Student: The target is the iron-sulfur cluster regulator IscR from Gammaproteobacteria: MKLSSRSDYATKAMLELSTTPDKPVNLAYLAQVEDISISYLEQIFSLLRKHNLVKSVRGPGGGYILSKPMSEITISDIVKAIDMDRKSKKIAQSEQHSDPSHQPASQQMWEQLSCMVYDYLSTISLEDIHNARNLQLEHEQASSGTQAA

The starting design is a 94-residue minibinder: MEEKLTEKELKEIEQIIKDLEEFYDFLFGKVKYGVISPSNALSFAKKAIELILEAFPHLSTSYFEKELEKKLEEFEKELEEYEKEKEKKEKKNQ

Predicted structure:
Amino acid sequence: MKLSSRSDYATKAMLELSTTPDKPVNLAYLAQVEDISISYLEQIFSLLRKHNLVKSVRGPGGGYILSKPMSEITISDIVKAIDMDRKSKKIAQSEQHSDPSHQPASQQMWEQLSCMVYDYLSTISLEDIHNARNLQLEHEQASSGTQAA
Amino acid sequence: MEEKLTEKELKEIEQIIKDLEEFYDFLFGKVKYGVISPSNALSFAKKAIELILEAFPHLSTSYFEKELEKKLEEFEKELEEYEKEKEKKEKKNQ
Repeated sequence: MKLSSRSDYATKAMLELSTTPDKPVNLAYLAQVEDISISYLEQIFSLLRKHNLVKSVRGPGGGYILSKPMSEITISDIVKAIDMDRKSKKIAQSEQHSDPSHQPASQQMWEQLSCMVYDYLSTISLEDIHNARNLQLEHEQASSGTQAA
Repeated sequence: MEEKLTEKELKEIEQIIKDLEEFYDFLFGKVKYGVISPSNALSFAKKAIELILEAFPHLSTSYFEKELEKKLEEFEKELEEYEKEKEKKEKKNQ
């Protein structure tokens, strides 16, 4: 199973939104931060909106905000919205017709690995990552001598 | 020369290495954007090698295993270098 760079940009964008959950974030700003075209980012946000992960806010100072609390959005929700939606077209043609004689071990291995990663990501919310990053930074600074090993 | 691989097996190994590199790029992206920790990324990177060796026992040679370990070591060093450069940039921007 092939994981896309599009899910990386979507994940980054969602983390940016989670730092200011009540304030809309401009796509031009995000496109600059992620060094991608606004057109490409608009495609990503179309998928995120389709899966109810973000809402658009119109008008001056508009952009996107999270559609629900960051504690209710898992990293798996984000990656699936990007990978599964595009991949469902691909999967309908290639994956469901996988021939056991054609290289089933290779496909099965990558699917198993992808499932393991998705299972892990399904246990992690945007809030968990936000809190873990802040806790890790505070812990490393407070106990830098003990964590250096 | 002691472990002779056919051209077919060498091409299969090359494809597996390319797929592993793509998976490592995925993991690095998740670390880069703060989604997973470097230690969790490394755990998945090691697990990928375990699964590859289980899925392709017919390719189990010292060459294949060395290539896999080389990729893991390169990935680990990239994670360490990224963490150092990230801390430098954040301090300069403050």

How does it sit?

Tutor: All structures and binding effects here are computed, not measured in a laboratory. The binder uses two helices and their connecting loop. Its first helix runs from target W110 past L3 and V117 to D8 and K12. The loop reaches target I75 and I129, and the second helix follows the target helix bearing Y120, M116, L113 and M109.

Student: Binder I36, in the loop, touches target Y120, and F44, in the second helix, touches target V117 and Y120. What does I36Q/F44R do?

Tutor: The modelled interaction gets much weaker, and the mutant has no reliable placement. Both mutations put polar groups against a largely hydrophobic surface, a likely cost, though their effects can't be separated.

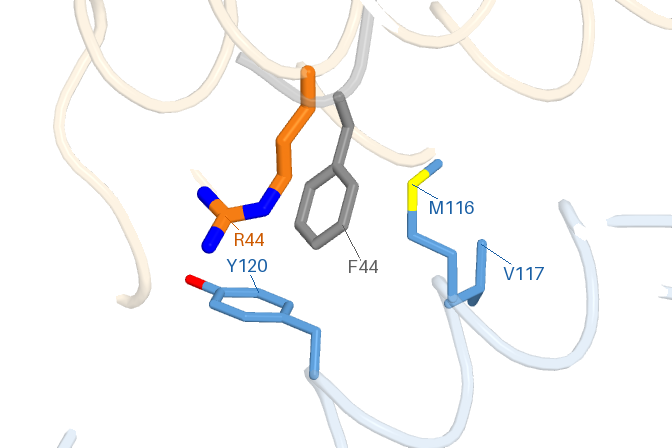
F44R beside target M116, V117 and Y120, with the old side chain gray, the new one orange and target residues blue. Here and below, any dashes link polar atoms that lie close in one sampled model; a bond that most other predictions lack is treated as absent in the text.

Student: I16, in the binder's first helix, grazes target W110. What about I16V?

Tutor: Predicted binding is about the same. Valine makes no lasting target contact, so that light touch probably contributes little.

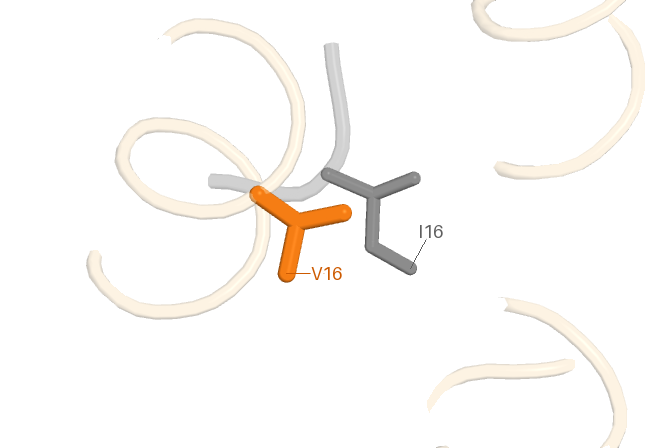
I16V, with no target residue near enough to draw.

Student: And F44K alone, replacing the ring against target V117 and Y120?

Tutor: That weakens the modelled interaction, leaving the binder's position uncertain. A charged lysine is presumably a poor substitute for a broad nonpolar ring on this patch.

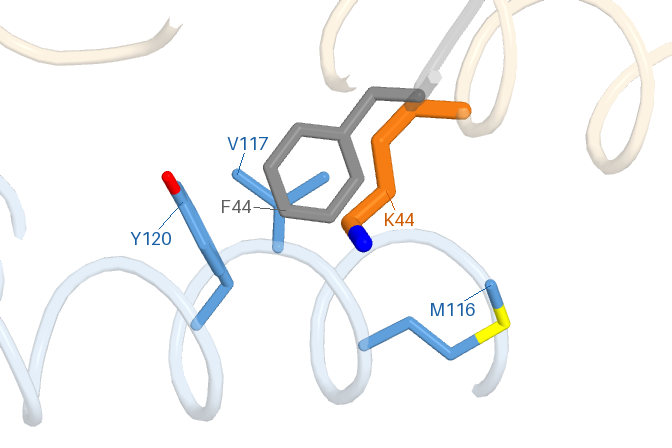
F44K with target M116, V117 and Y120.

Student: Binder V35, in the loop, meets target T11, I75 and I129, while L51, in the second helix, meets target M109, Q112 and L113. How does V35F/L51F fare?

Tutor: The modelled interaction is weaker, and no dependable bound arrangement emerges. The rings may be too bulky, but either mutation could be responsible.

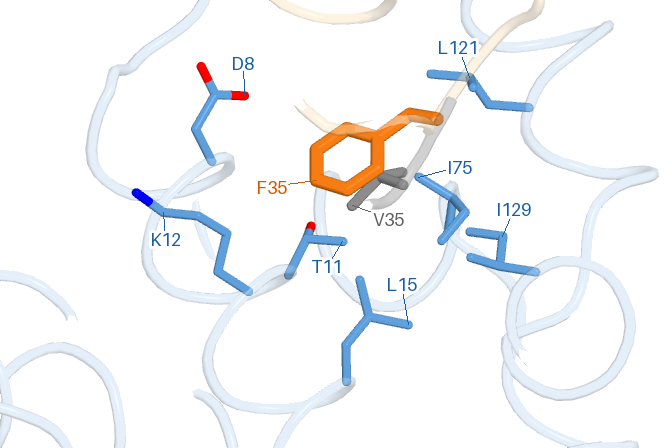
V35F among target D8, T11, K12, L15, I75, L121 and I129.

Student: G34, in the binder's loop, just reaches target I129. What happens with G34Q?

Tutor: Predicted strength hardly moves. Glutamine brushes target I129 and R133, while binder A48 loses contact with target L113. The starting sequence remains our working design.

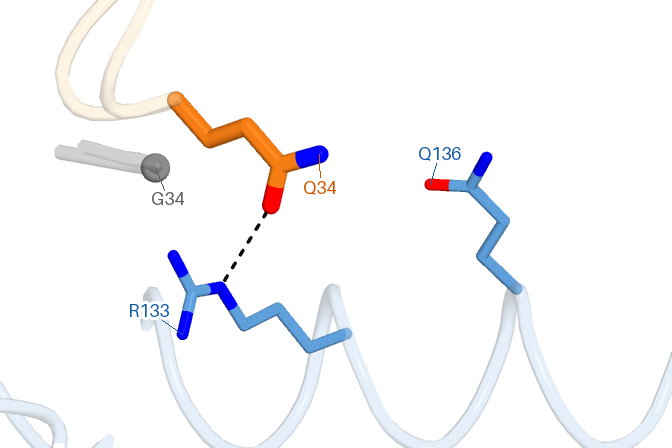
G34Q near target R133 and Q136.

Student: K30, in the binder's first helix, hydrogen-bonds to target S7 and forms a salt bridge with D8. What does K30M do?

Tutor: The modelled interaction becomes much stronger, and this mutant is now the working design. Methionine lies against target D8 and T11, and binder F26 gains contact with target V79. Burying lysine's charge may cost more than its polar bonds repay, whereas methionine offers similar reach without charge.

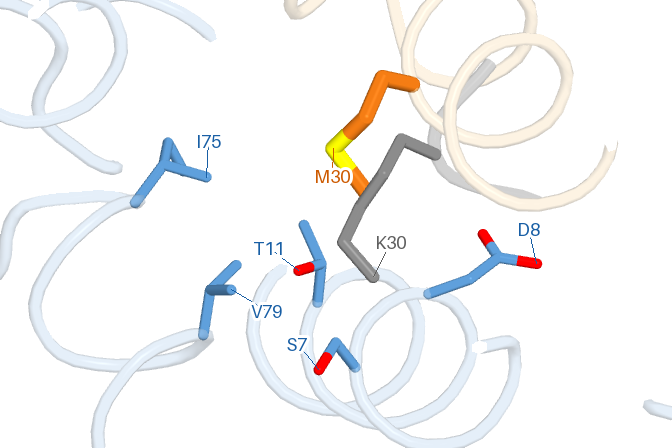
K30M with target S7, D8, T11, I75 and V79.

Student: Binder D25, in the first helix, skims target D8, and N40, in the second, hydrogen-bonds to target Y120. What about D25N/N40V?

Tutor: Together they strengthen the modelled interaction, and both are kept. N25 still only skims D8, V40 rests against Y120, and binder F44 adds contact with target M116. Removing a negative charge near D8 could help, as could nonpolar contact with the tyrosine; neither mutation is isolated.

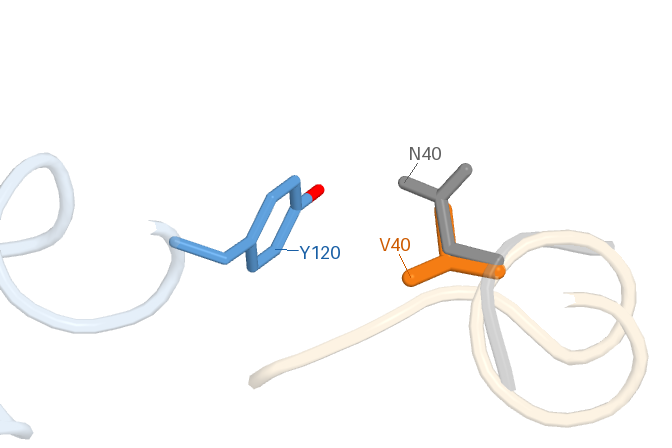
N40V beside target Y120.

Student: Back at binder I16, on the edge of target W110, what does I16M give?

Tutor: Essentially unchanged predicted binding, so it isn't kept. Methionine does lie more fully against W110, but an added contact need not bring a benefit.

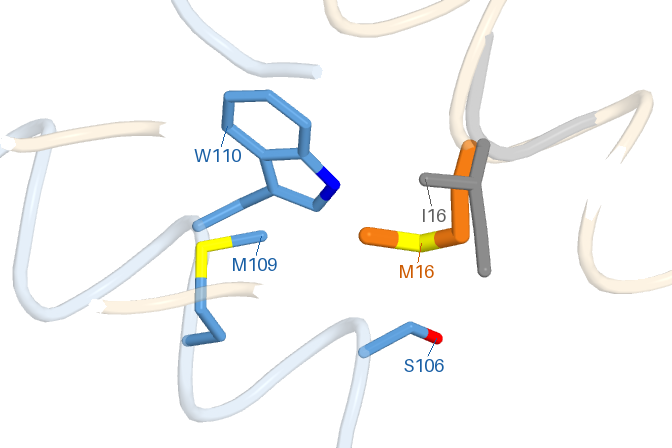
I16M with target S106, M109 and W110.

Student: F26, in the binder's first helix, sits against target L3 and V79. How about F26H?

Tutor: The modelled interaction weakens sharply. Histidine keeps L3 but loses V79, and among other shifts, binder M30 trades target T11 for L121. A smaller, more polar ring probably suits this hydrophobic spot poorly.

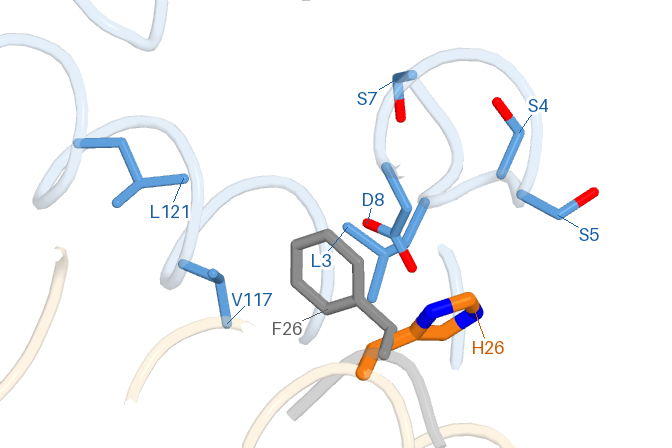
F26H amid target L3, S4, S7, D8, V117 and L121.

Student: D19, also in that helix, leans on target W110. What comes of D19E?

Tutor: No real change in the modelled interaction, so D19 stays. Glutamate keeps the contact and adds a hydrogen bond to W110, which may merely replace one with water.

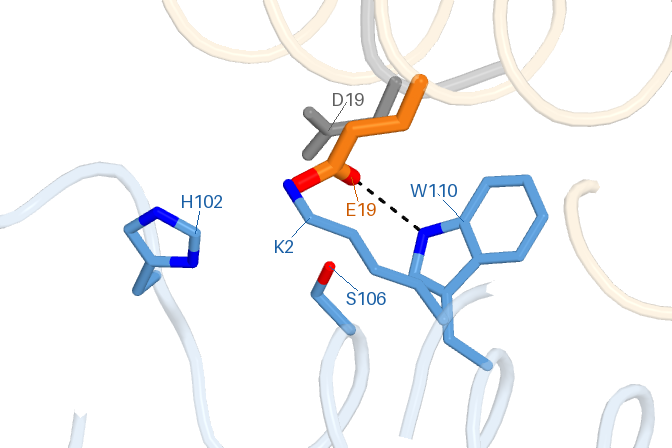
D19E with target K2, H102, S106 and W110.

Student: Binder N25 has only a glancing contact with target D8. And N25Q?

Tutor: Predicted binding holds level, and N25 remains. Glutamine has no persistent target contact, suggesting a peripheral position. Elsewhere, binder V35 picks up target I129.

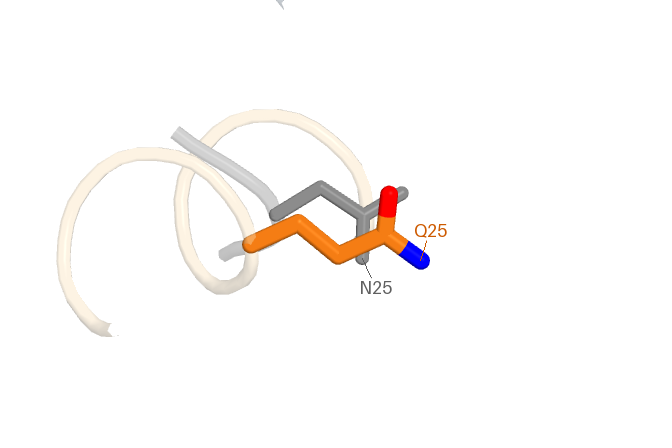
N25Q, with no target residue close enough to show.

Student: Q15, in the binder's first helix, makes no consistent target contact. What does Q15L do?

Tutor: It leaves the modelled interaction much as it is and isn't adopted. Leucine doesn't engage the target either, which probably explains this, although binder V35 again gains target I129.

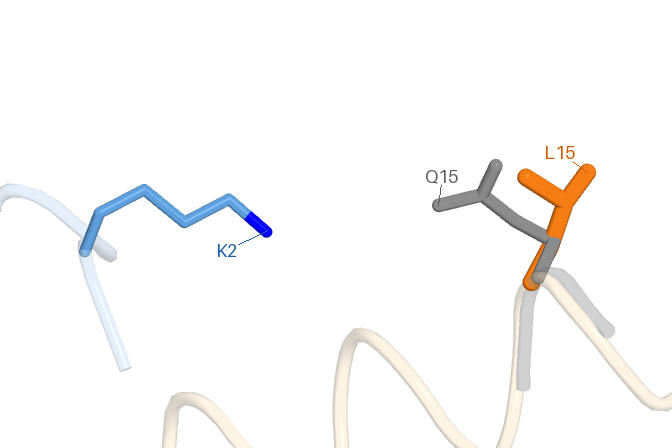
Q15L near target K2.

Student: Returning to binder F26, against target L3 and V79, what about F26M?

Tutor: A much weaker modelled interaction results. Methionine touches target M1, K2, L3 and V117 but loses V79, and binder M30 again exchanges target T11 for L121. Taken with histidine, this suggests the site needs phenylalanine's size and shape as well as its hydrophobicity.

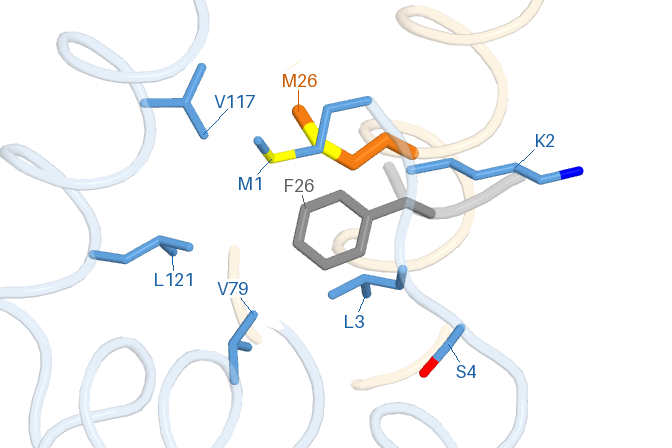
F26M among target M1, K2, L3, V79, V117 and L121.

Student: Y33, in the binder's first helix, now touches target D8, T11, K12 and L15, with a hydrogen bond to D8 and a backbone hydrogen bond to R133. How does Y33L fare?

Tutor: The modelled interaction gets stronger, so Y33L joins the working design. Leucine keeps all of that except the hydrogen bond to D8. Binder F26 gains target S7, and binder V35 gains target I129. The smaller side chain may let its neighbours settle closer.

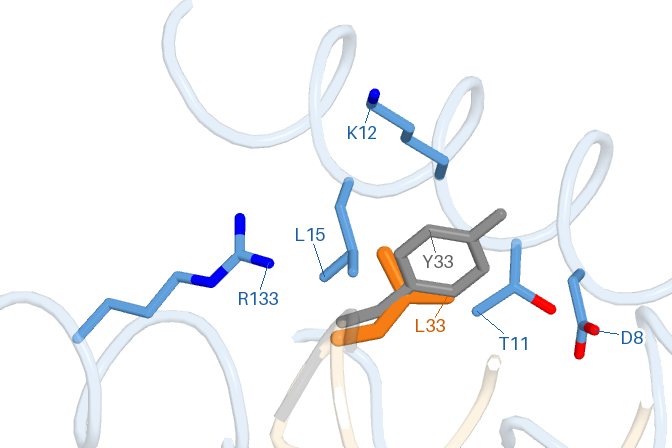
Y33L with target D8, T11, K12, L15 and R133.

Student: Binder E22, in the first helix, now lightly touches target K2, L3 and S4, while binder F44 covers target M116, V117 and Y120. What does E22Q/F44D do?

Tutor: It greatly weakens the modelled interaction. Q22 only brushes L3, and D44 touches and hydrogen-bonds to Y120 but loses M116 and V117. Given F44K, exchanging the ring for a charge is a plausible cause, though E22Q may contribute.

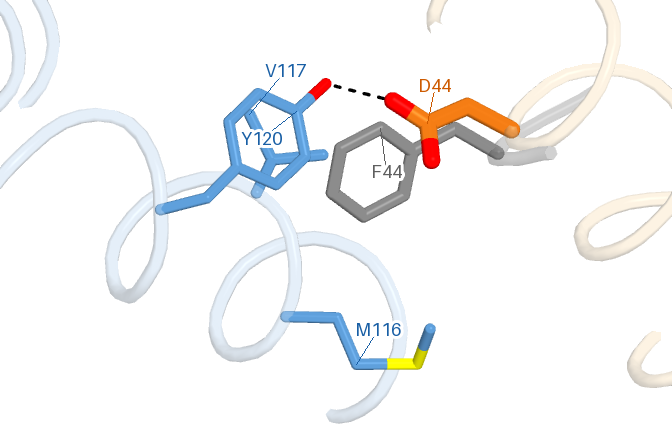
F44D beside target M116, V117 and Y120.

Student: Binder D19 now contacts target W110 and forms a salt bridge with K2. What does D19E do in this setting?

Tutor: Again predicted strength is about equal, and D19 stays. Glutamate gives up K2 and hydrogen-bonds to W110, perhaps an even trade.

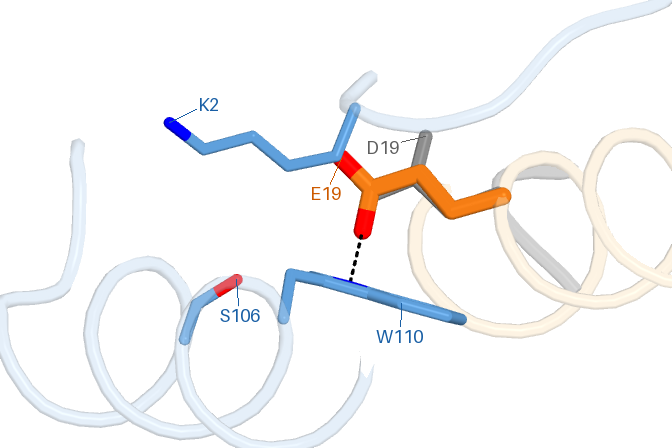
D19E with target K2, S106 and W110.

Student: Binder M30 lies against target D8 and T11. What about M30I?

Tutor: The modelled interaction becomes far weaker. Isoleucine only grazes target D8 and L121. Being nonpolar seems insufficient here: a shorter, branched side chain probably can't follow methionine's path.

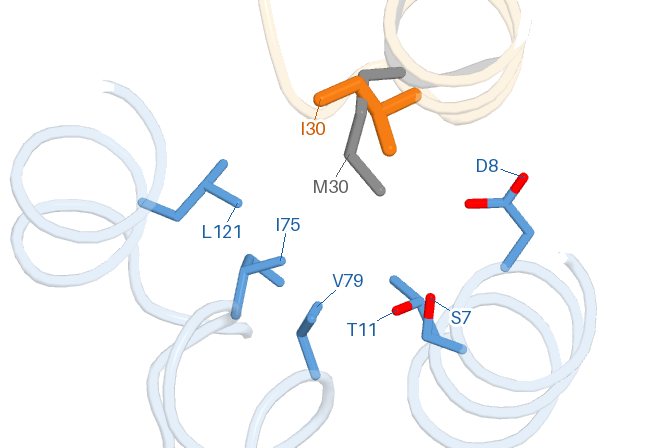
M30I among target S7, D8, T11, I75, V79 and L121.

Student: K47, in the binder's second helix, rests on target M116. And K47I?

Tutor: There is little difference in the modelled interaction, so K47 is retained. Isoleucine touches M116 too, suggesting that either side chain's carbon atoms can supply this contact.

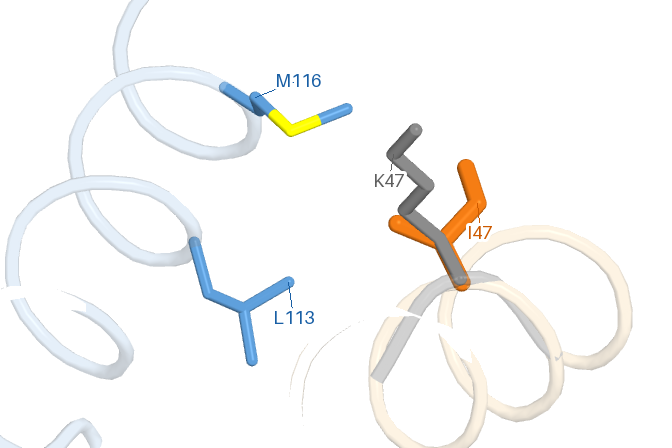
K47I near target L113 and M116.

Student: Which design comes out best overall?

Tutor: The one carrying D25N/K30M/Y33L/N40V. Its modelled interaction is much stronger than the starting design's, and its interface is confidently predicted. Its sequence is: MEEKLTEKELKEIEQIIKDLEEFYNFLFGMVKLGVISPSVALSFAKKAIELILEAFPHLSTSYFEKELEKKLEEFEKELEEYEKEKEKKEKKNQ

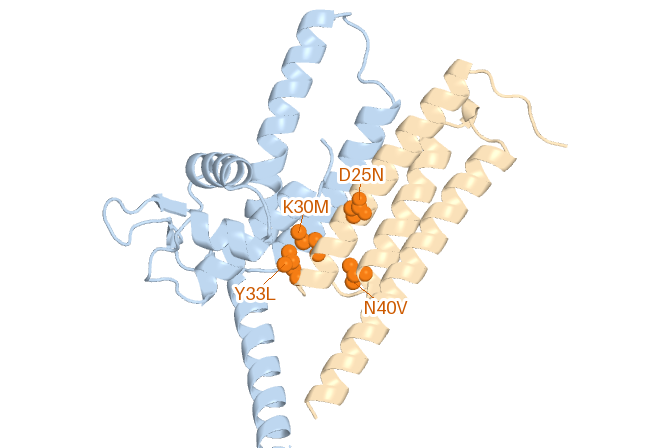
The whole final complex, with the target pale blue, the binder pale orange and side chains that differ from the start as orange spheres.

Student: So what does this target want from a binder?

Tutor: The predictions favor a mostly nonpolar face with closely fitted shapes. They favor phenylalanine at binder position 26, against target L3 and V79, and at 44, across target M116, V117 and Y120. Position 30 does best with long, flexible methionine beside target D8 and T11, and 33 with leucine beside target K12 and L15. Valine at 40 and asparagine at 25 are supported only as a pair.

Binder F23, V35, I36 and L51 extend the hydrophobic face, though their individual contributions aren't established. Binder positions 15, 16, 19, 34 and 47 tolerate the mutations tried without predicted gain.

The predictions argue against charge at 44, histidine or methionine at 26, lysine or isoleucine at 30, and enlarging 35 and 51 together. On this surface, they tend to reward snug nonpolar contact more than an extra hydrogen bond or salt bridge.